The surface that this nanobody covers on YmgB/AriR, a biofilm development protein from Enterobacterales, is built mostly from helices. It is largely nonpolar, with leucines, valines and an isoleucine set among smaller and more polar residues.

The target sequence is: MQIEAEQTVTEISDYLNVRETPTLSEVEILGTVVSGLLSSHYPVSNKAIIEGLVRHLEQETNISNQQGCRNLLELVLLSTQDDVI

The starting nanobody is: QVKLQESGGGLVQPGGSLRLSCASSVPISSIALMGWYRQAPGKQRELVAGILPGGGTLYADSVKGRFTISRDDAKNTVFLQMNSLTTEDTAVYYCNAYRLLGGSLYQYWGQGTQVTVSS

Backbone model:
Amino acid sequence: MQIEAEQTVTEISDYLNVRETPTLSEVEILGTVVSGLLSSHYPVSNKAIIEGLVRHLEQETNISNQQGCRNLLELVLLSTQDDVI
Amino acid sequence: QVKLQESGGGLVQPGGSLRLSCASSVPISSIALMGWYRQAPGKQRELVAGILPGGGTLYADSVKGRFTISRDDAKNTVFLQMNSLTTEDTAVYYCNAYRLLGGSLYQYWGQGTQVTVSS
């Protein structure tokens, strides 16, 4: 269990190195979510960002922006699970 | 690592104007939200203005119509034009940036620049 979790973390870390730099459209989407949190006086946390990205995805009709939201969700969700992965 | 350096603060009379600058050590196109907060003596730090990579802006109600945030990506710099200043605008102004690295959102602060509005 411990050894398998460390190998999984290493493999995910290698994957994340390739994907650590969000695209310009992904940076824009993230900024929009953070801006919304700040306007509503909510704390800016990984949980709040995940919830904001889900809401953005539910409202987004552009396929490329939907994919950008999913890419961001993958990045943030993987980082919040790094205790065990 | 993002380093932010403010400039342009100072002493100004009521009704006057100032322009603050914030230079970034990284391309500001990689920063999800960049902006300004301020803290007056005895008060909590509050958001003043923010700007998105695509140019969208947000402002605190207390500064709308008087302050304008802008960006120059070629200079890696964000600006705050402050017009029609009042004594209530006296505070230390801090540049702030949100950036995603490795799936975690990081927030970076400058050292602050003092703005004093006094007759």

Residues are numbered sequentially along each chain, without an antibody numbering scheme. None of these binders has been made or assayed, so every structure and binding effect is a computed prediction.

In the starting model, the binder's CDR1 places A32 and L33 against target L30 and V34. CDR2 lies along target V27, E28, G31 and T32, with a backbone hydrogen bond from binder G54 to E28. CDR3 spreads over a nonpolar area that includes target L30, V34, V44 and I49, and reaches S79. Each design makes one substitution in the reference, the best binder so far, which at first is the starting nanobody.

The first design changes L to F at position 100 in CDR3, where the leucine rests against target P22 and L30. If this substitution is applied, predicted binding stays about flat. The phenylalanine keeps those partners and also reaches target L72, L75 and V76. The site appears to accept either hydrophobic side chain, but the wider contact brings no clear gain, and the leucine stays.

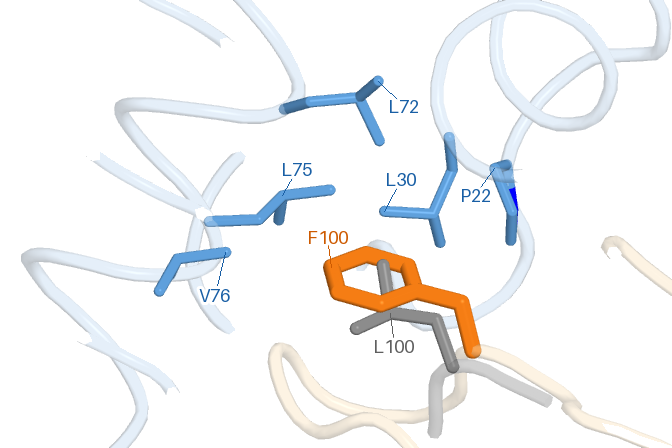
L to F at position 100, with the old side chain in gray, the new one in orange, and target P22, L30, L72, L75 and V76 in blue. The close-ups each come from a single predicted structure, whose polar contacts are dashed; the description keeps to bonds found in a majority of the models.

Further along CDR3, G to F at position 103 replaces a glycine whose backbone forms a hydrogen bond with target S79. When introduced into the binder, it impairs predicted binding. The hydrogen bond survives and the ring meets target L75, L78 and S79, but the binder shifts on the target. The loop may depend on glycine's small size or backbone freedom to sit well.

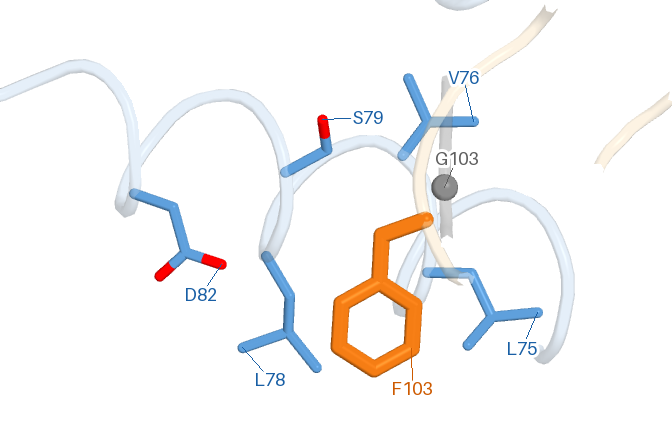
G to F at position 103, with target L75, V76, L78, S79 and D82.

Y to V at position 98, also in CDR3, replaces an aromatic ring that lies against target V34 and V44. For predicted binding, this is strongly detrimental. The model no longer settles on a reliable placement of the binder, so new contacts cannot be read from it. Valine is hydrophobic, but probably too short to cover the surface that tyrosine spans.

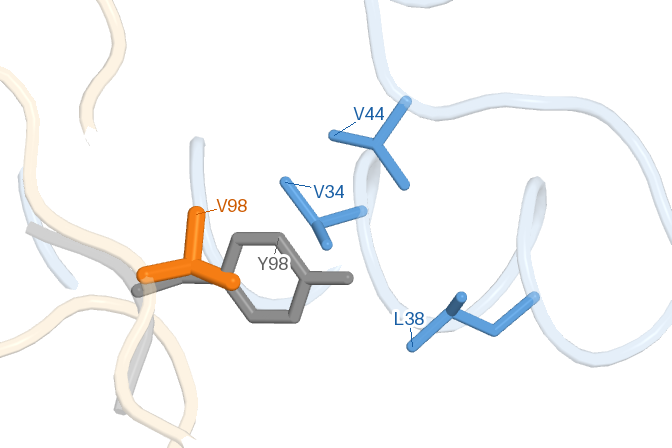
Y to V at position 98, with target V34, L38 and V44.

Y to N at position 106 alters a CDR3 residue that has no persistent contact with the target. With this substitution, binding is predicted to go up. The asparagine makes no lasting contact either, so the contacts do not explain the gain, although an indirect effect on the loop's shape is possible. This design becomes the reference, and N106 is carried forward.

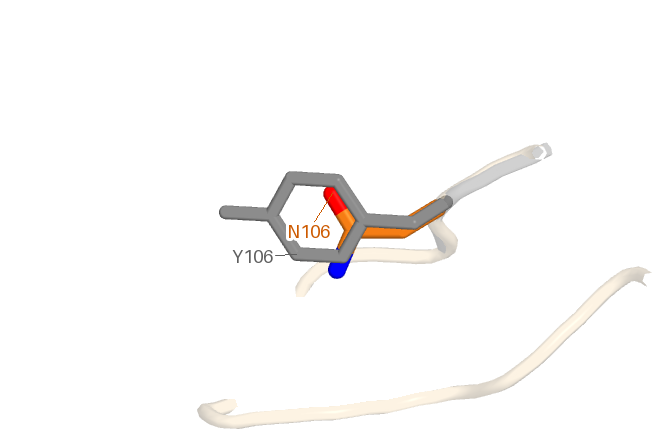
Y to N at position 106, with no target residue near enough to be drawn.

In CDR2, P to G at position 53 removes a proline that sits against target V27 and E28. The substitution severely impairs predicted binding, and the model gives no dependable arrangement of the complex. Proline both restrains the backbone and offers a compact nonpolar ring. Glycine does neither, and either loss could unsettle the loop.

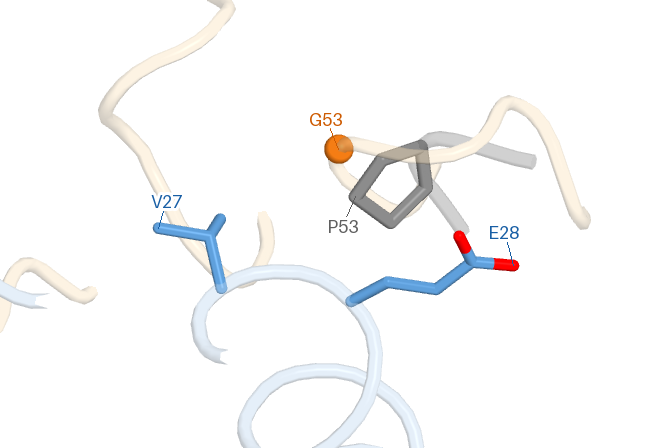
P to G at position 53, with target V27 and E28.

L to I at position 58 changes a CDR2 side chain that only grazes target S35, L38 and S39. For predicted binding, the exchange is roughly neutral. Isoleucine sits more firmly against S35 and L38, and binder L33 gains contact with target S35. An aliphatic side chain of the same size seems to serve about equally well, and the reference keeps its leucine.

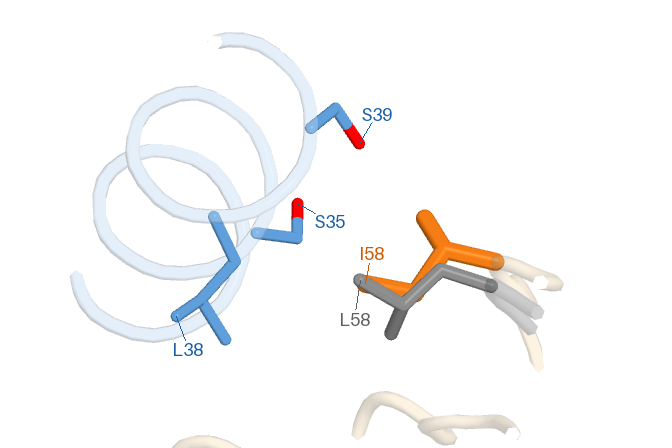
L to I at position 58, with target S35, L38 and S39.

The next design makes G to M at position 103. In the present reference, this glycine only brushes target N46, L75, V76 and S79. If methionine is placed here, predicted binding goes down sharply. It contacts target L78 and S79 and forms a backbone hydrogen bond to S79, but over in CDR2, binder P53 loses target V27 and E28. Accommodating a side chain at this edge may pull the binder away from contacts elsewhere.

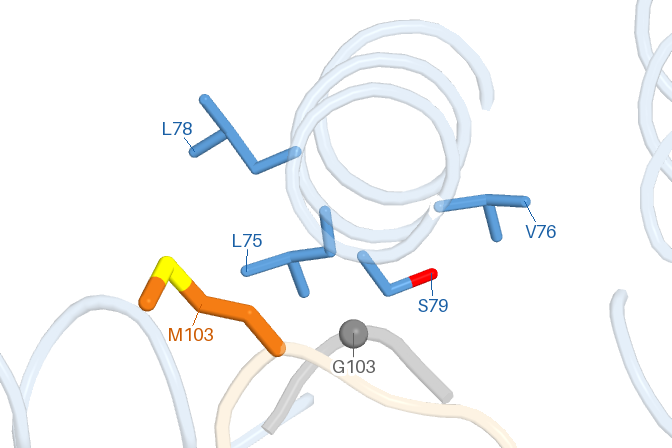
G to M at position 103, with target L75, V76, L78 and S79.

L to I at position 52 concerns a CDR2 leucine that, in the reference, lies against target G31. When introduced, the substitution improves predicted binding. Isoleucine touches both G31 and T32 of the target, and binder L33 gains target S35 and L38. A glycine leaves a shallow spot on a helix, and isoleucine, which branches closer to the backbone than leucine, may fit it in a way that lets CDR1 settle closer too. This design, carrying I52 and N106, becomes the reference.

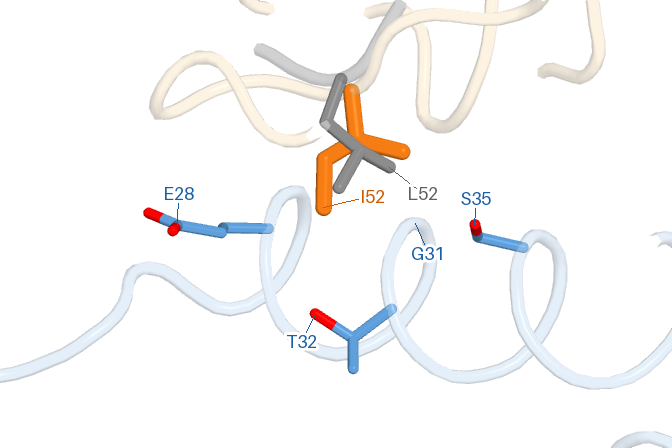
L to I at position 52, with target E28, G31, T32 and S35.

L to Y at position 58 replaces a leucine that now rests against target S35. For binding, this is predicted to be strongly detrimental. The tyrosine still contacts S35 and gains no new partner. The contacts alone do not account for so large a loss, but a broad, rigid ring may suit this spot less well than an aliphatic side chain.

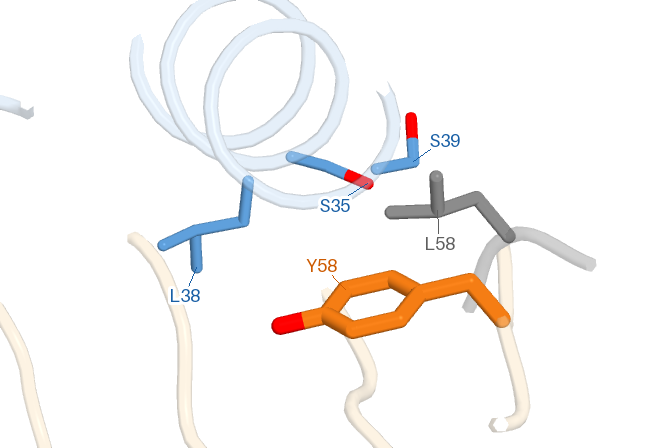
L to Y at position 58, with target S35, L38 and S39.

Y to W at position 98 enlarges the aromatic side chain that covers target V34 and V44. If it is applied, binding is expected to go down. Tryptophan reaches the same valines, so no lost contact explains the decline. Its bulkier ring system presumably matches the space less closely than tyrosine does.

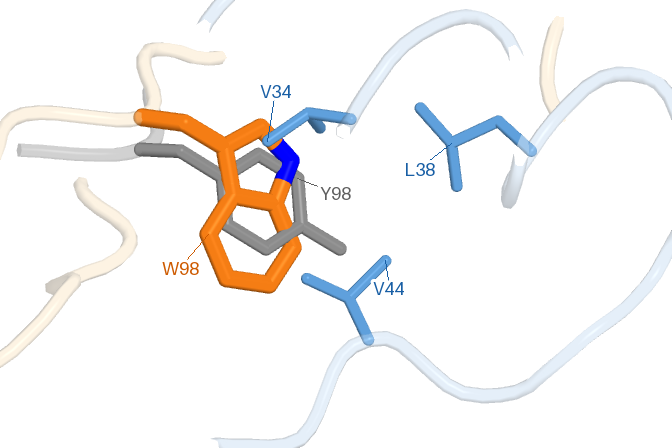
Y to W at position 98, with target V34, L38 and V44.

P to Y at position 53 puts a large aromatic residue where proline meets target V27 and E28. It greatly impairs predicted binding, and the binder's position on the target becomes uncertain. Since both glycine and tyrosine fare badly, the site probably calls for proline's particular shape or its hold on the backbone.

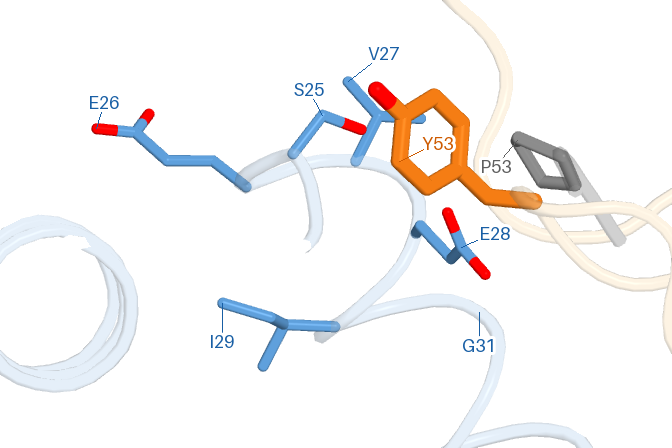
P to Y at position 53, with the variant laid onto the earlier design's pose beside target S25, E26, V27, E28, I29 and G31.

In CDR1, S to K at position 29 replaces a serine that makes only glancing contact with target V27. For predicted binding, this is about neutral. The lysine skims target L24 and V27 without engaging either firmly. The position likely lies at the rim of the interface, where a long charged side chain can remain in solvent. The serine is retained.

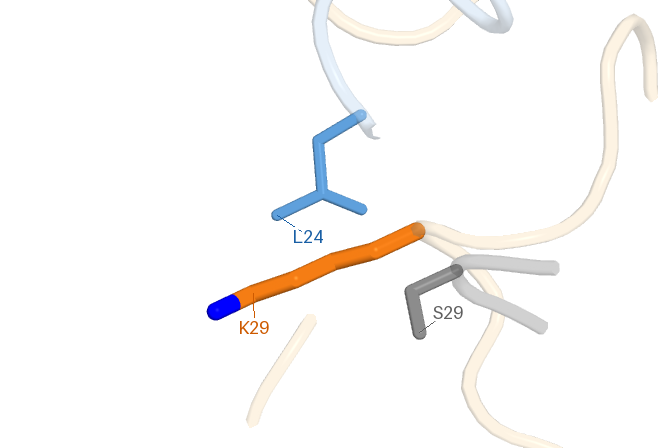
S to K at position 29, with target L24.

A to Y at position 32 changes a small CDR1 residue that is seated against target L30. With tyrosine here, predicted binding falls steeply, and the model yields no trustworthy binding arrangement. Alanine needs only a methyl group to reach its partner, which suggests that binder and helix lie too close together to admit a ring.

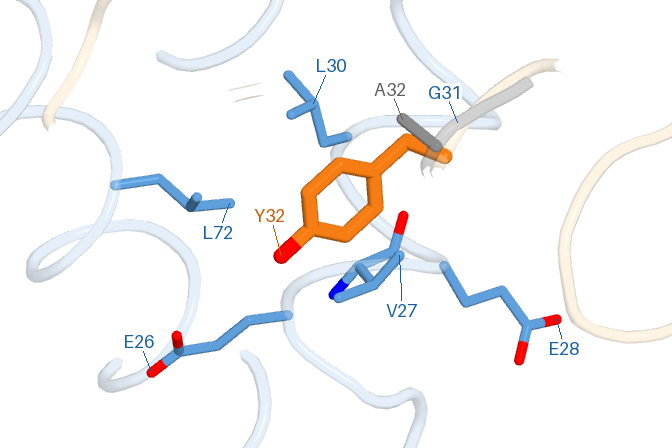
A to Y at position 32, with the variant laid onto the earlier design's pose beside target E26, V27, E28, L30, G31 and L72.

G to R at position 103 adds a long, charged side chain where glycine lightly touches target N46, L75, V76 and S79. When introduced, it impairs predicted binding. Arginine lies against target L75, L78 and S79 and makes the backbone hydrogen bond to S79, while binder L100 loses target L30. As with methionine, local contacts seem to come at the expense of the fit elsewhere.

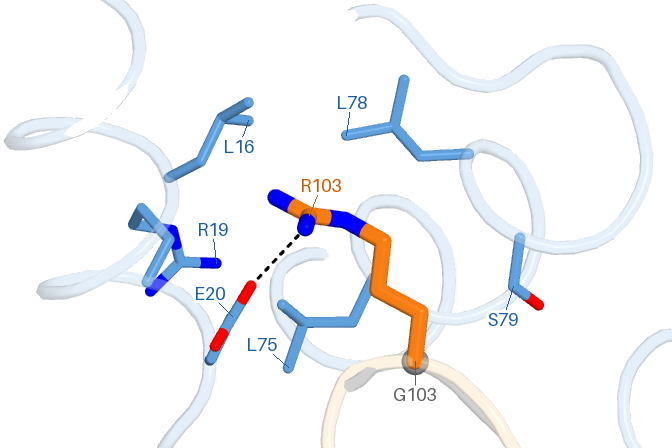
G to R at position 103, with the old binder laid onto the new pose beside target L16, R19, E20, L75, L78 and S79.

Y to T at position 98 puts a small polar residue in place of the ring over target V34 and V44. For predicted binding, it is highly detrimental. Threonine keeps V34 but loses V44. Binder L105 picks up target V44 and S45, while in CDR2, I52 loses target T32 and P53 loses target E28. The interface appears to rearrange around the missing ring, which suggests that tyrosine helps position the whole binder.

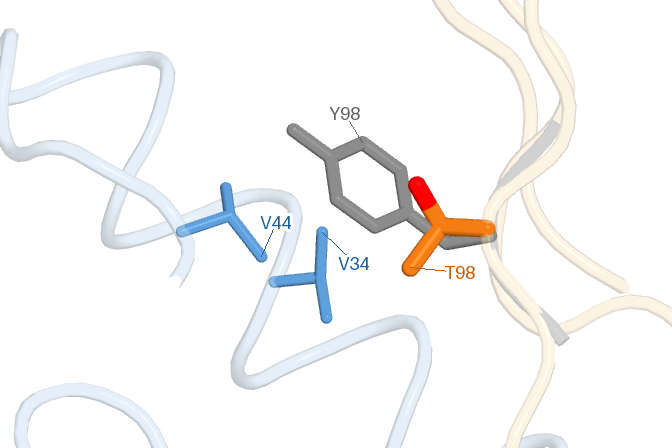
Y to T at position 98, with the old binder laid onto the new pose beside target V34 and V44.

L to H at position 58 brings a polar ring to the leucine's contact with target S35. If this substitution is made, predicted binding goes down. Histidine stays against S35 and even forms a hydrogen bond with it. Such a bond may gain little when both partners could otherwise bond to water, and the result again suggests that this position prefers aliphatic side chains to rings.

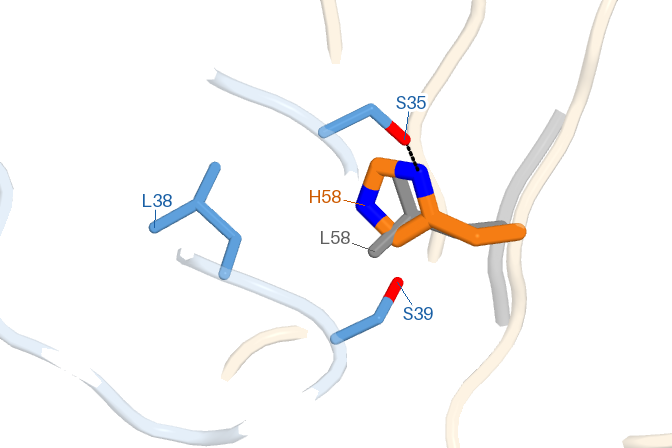
L to H at position 58, with target S35, L38 and S39.

Y to D at position 98 replaces the tyrosine against target V34 and V44 with a short acidic residue. It is predicted to impair binding severely. Aspartate retains only a faint contact with V34. It probably shares the short reach of valine and threonine, and it also presents a charge to a nonpolar patch.

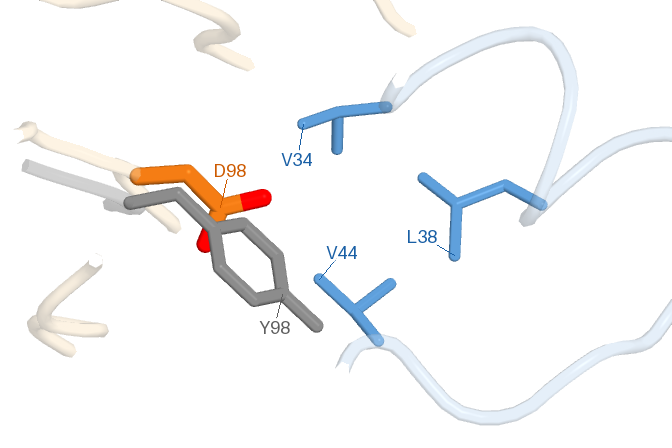
Y to D at position 98, with target V34, L38 and V44.

G to S at position 103 adds only a small side chain to the glycine that grazes target N46, L75, V76 and S79. For predicted binding, it is detrimental. Serine contacts S79 and forms the backbone hydrogen bond to it. Because small, aromatic, flexible and charged replacements all fall short, bulk alone is an unlikely explanation. The loop may favor a backbone conformation that glycine adopts most easily.

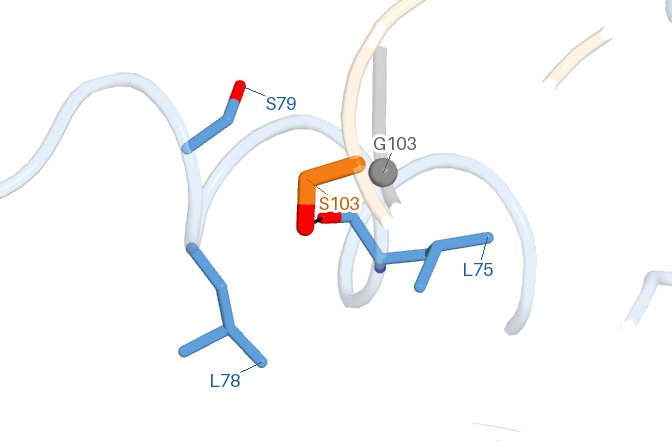
G to S at position 103, with the old binder laid onto the new pose beside target L75, L78 and S79.

I to N at position 52 exchanges the isoleucine against target G31 and T32 for a polar residue of similar size. With this substitution, binding is expected to go down. Asparagine keeps G31 but loses T32, and binder L33 gives up target S35 and L38. These are the contacts that arrived with isoleucine, supporting the inference that its nonpolar, branched shape helps seat both loops. The reference keeps I52.

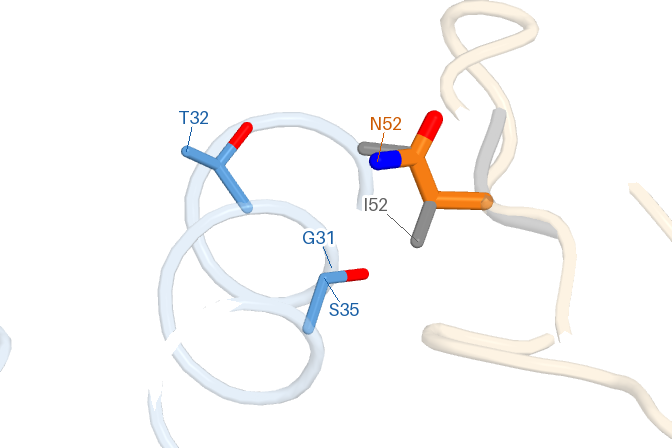
I to N at position 52, with the old binder laid onto the new pose beside target G31, T32 and S35.

The best design overall combines Y to N at position 106 with L to I at position 52. Its predicted binding is far better than that of the starting nanobody, and its interface is modelled with confidence.

Its sequence is: QVKLQESGGGLVQPGGSLRLSCASSVPISSIALMGWYRQAPGKQRELVAGIIPGGGTLYADSVKGRFTISRDDAKNTVFLQMNSLTTEDTAVYYCNAYRLLGGSLNQYWGQGTQVTVSS

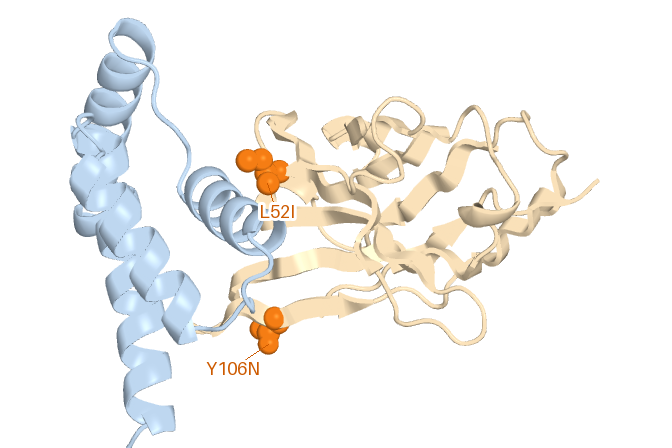
The whole final complex, with the target in pale blue, the binder in pale orange and the side chains that differ from the start as orange spheres.

For this target, the predictions favor a close, mostly nonpolar fit along the helical surface from V27 to L38. In the binder's CDR1, that means a small residue such as A32 against target L30, with L33 across target V34, S35 and L38. In CDR2, they favor isoleucine at position 52 over target G31 and T32, proline at 53 against V27 and E28, and leucine or isoleucine at 58 beside S35. In CDR3, they favor tyrosine at 98 spanning target V34 and V44, leucine or phenylalanine at 100 against L30 and V76, and glycine at 103. Binder L105 covers target I49, although it is never varied, and neither is L33. Asparagine is preferred to tyrosine at 106 for reasons the contacts do not reveal, and position 29 tolerates lysine.

The predictions argue against aromatic bulk at binder positions 32, 53 and 58, against shortening or enlarging the tyrosine at 98, against a polar residue at 52, and against giving up P53 or G103. In these models, an added contact or hydrogen bond is no guarantee of a gain, so a substitution is best judged by how the whole binder sits on the target.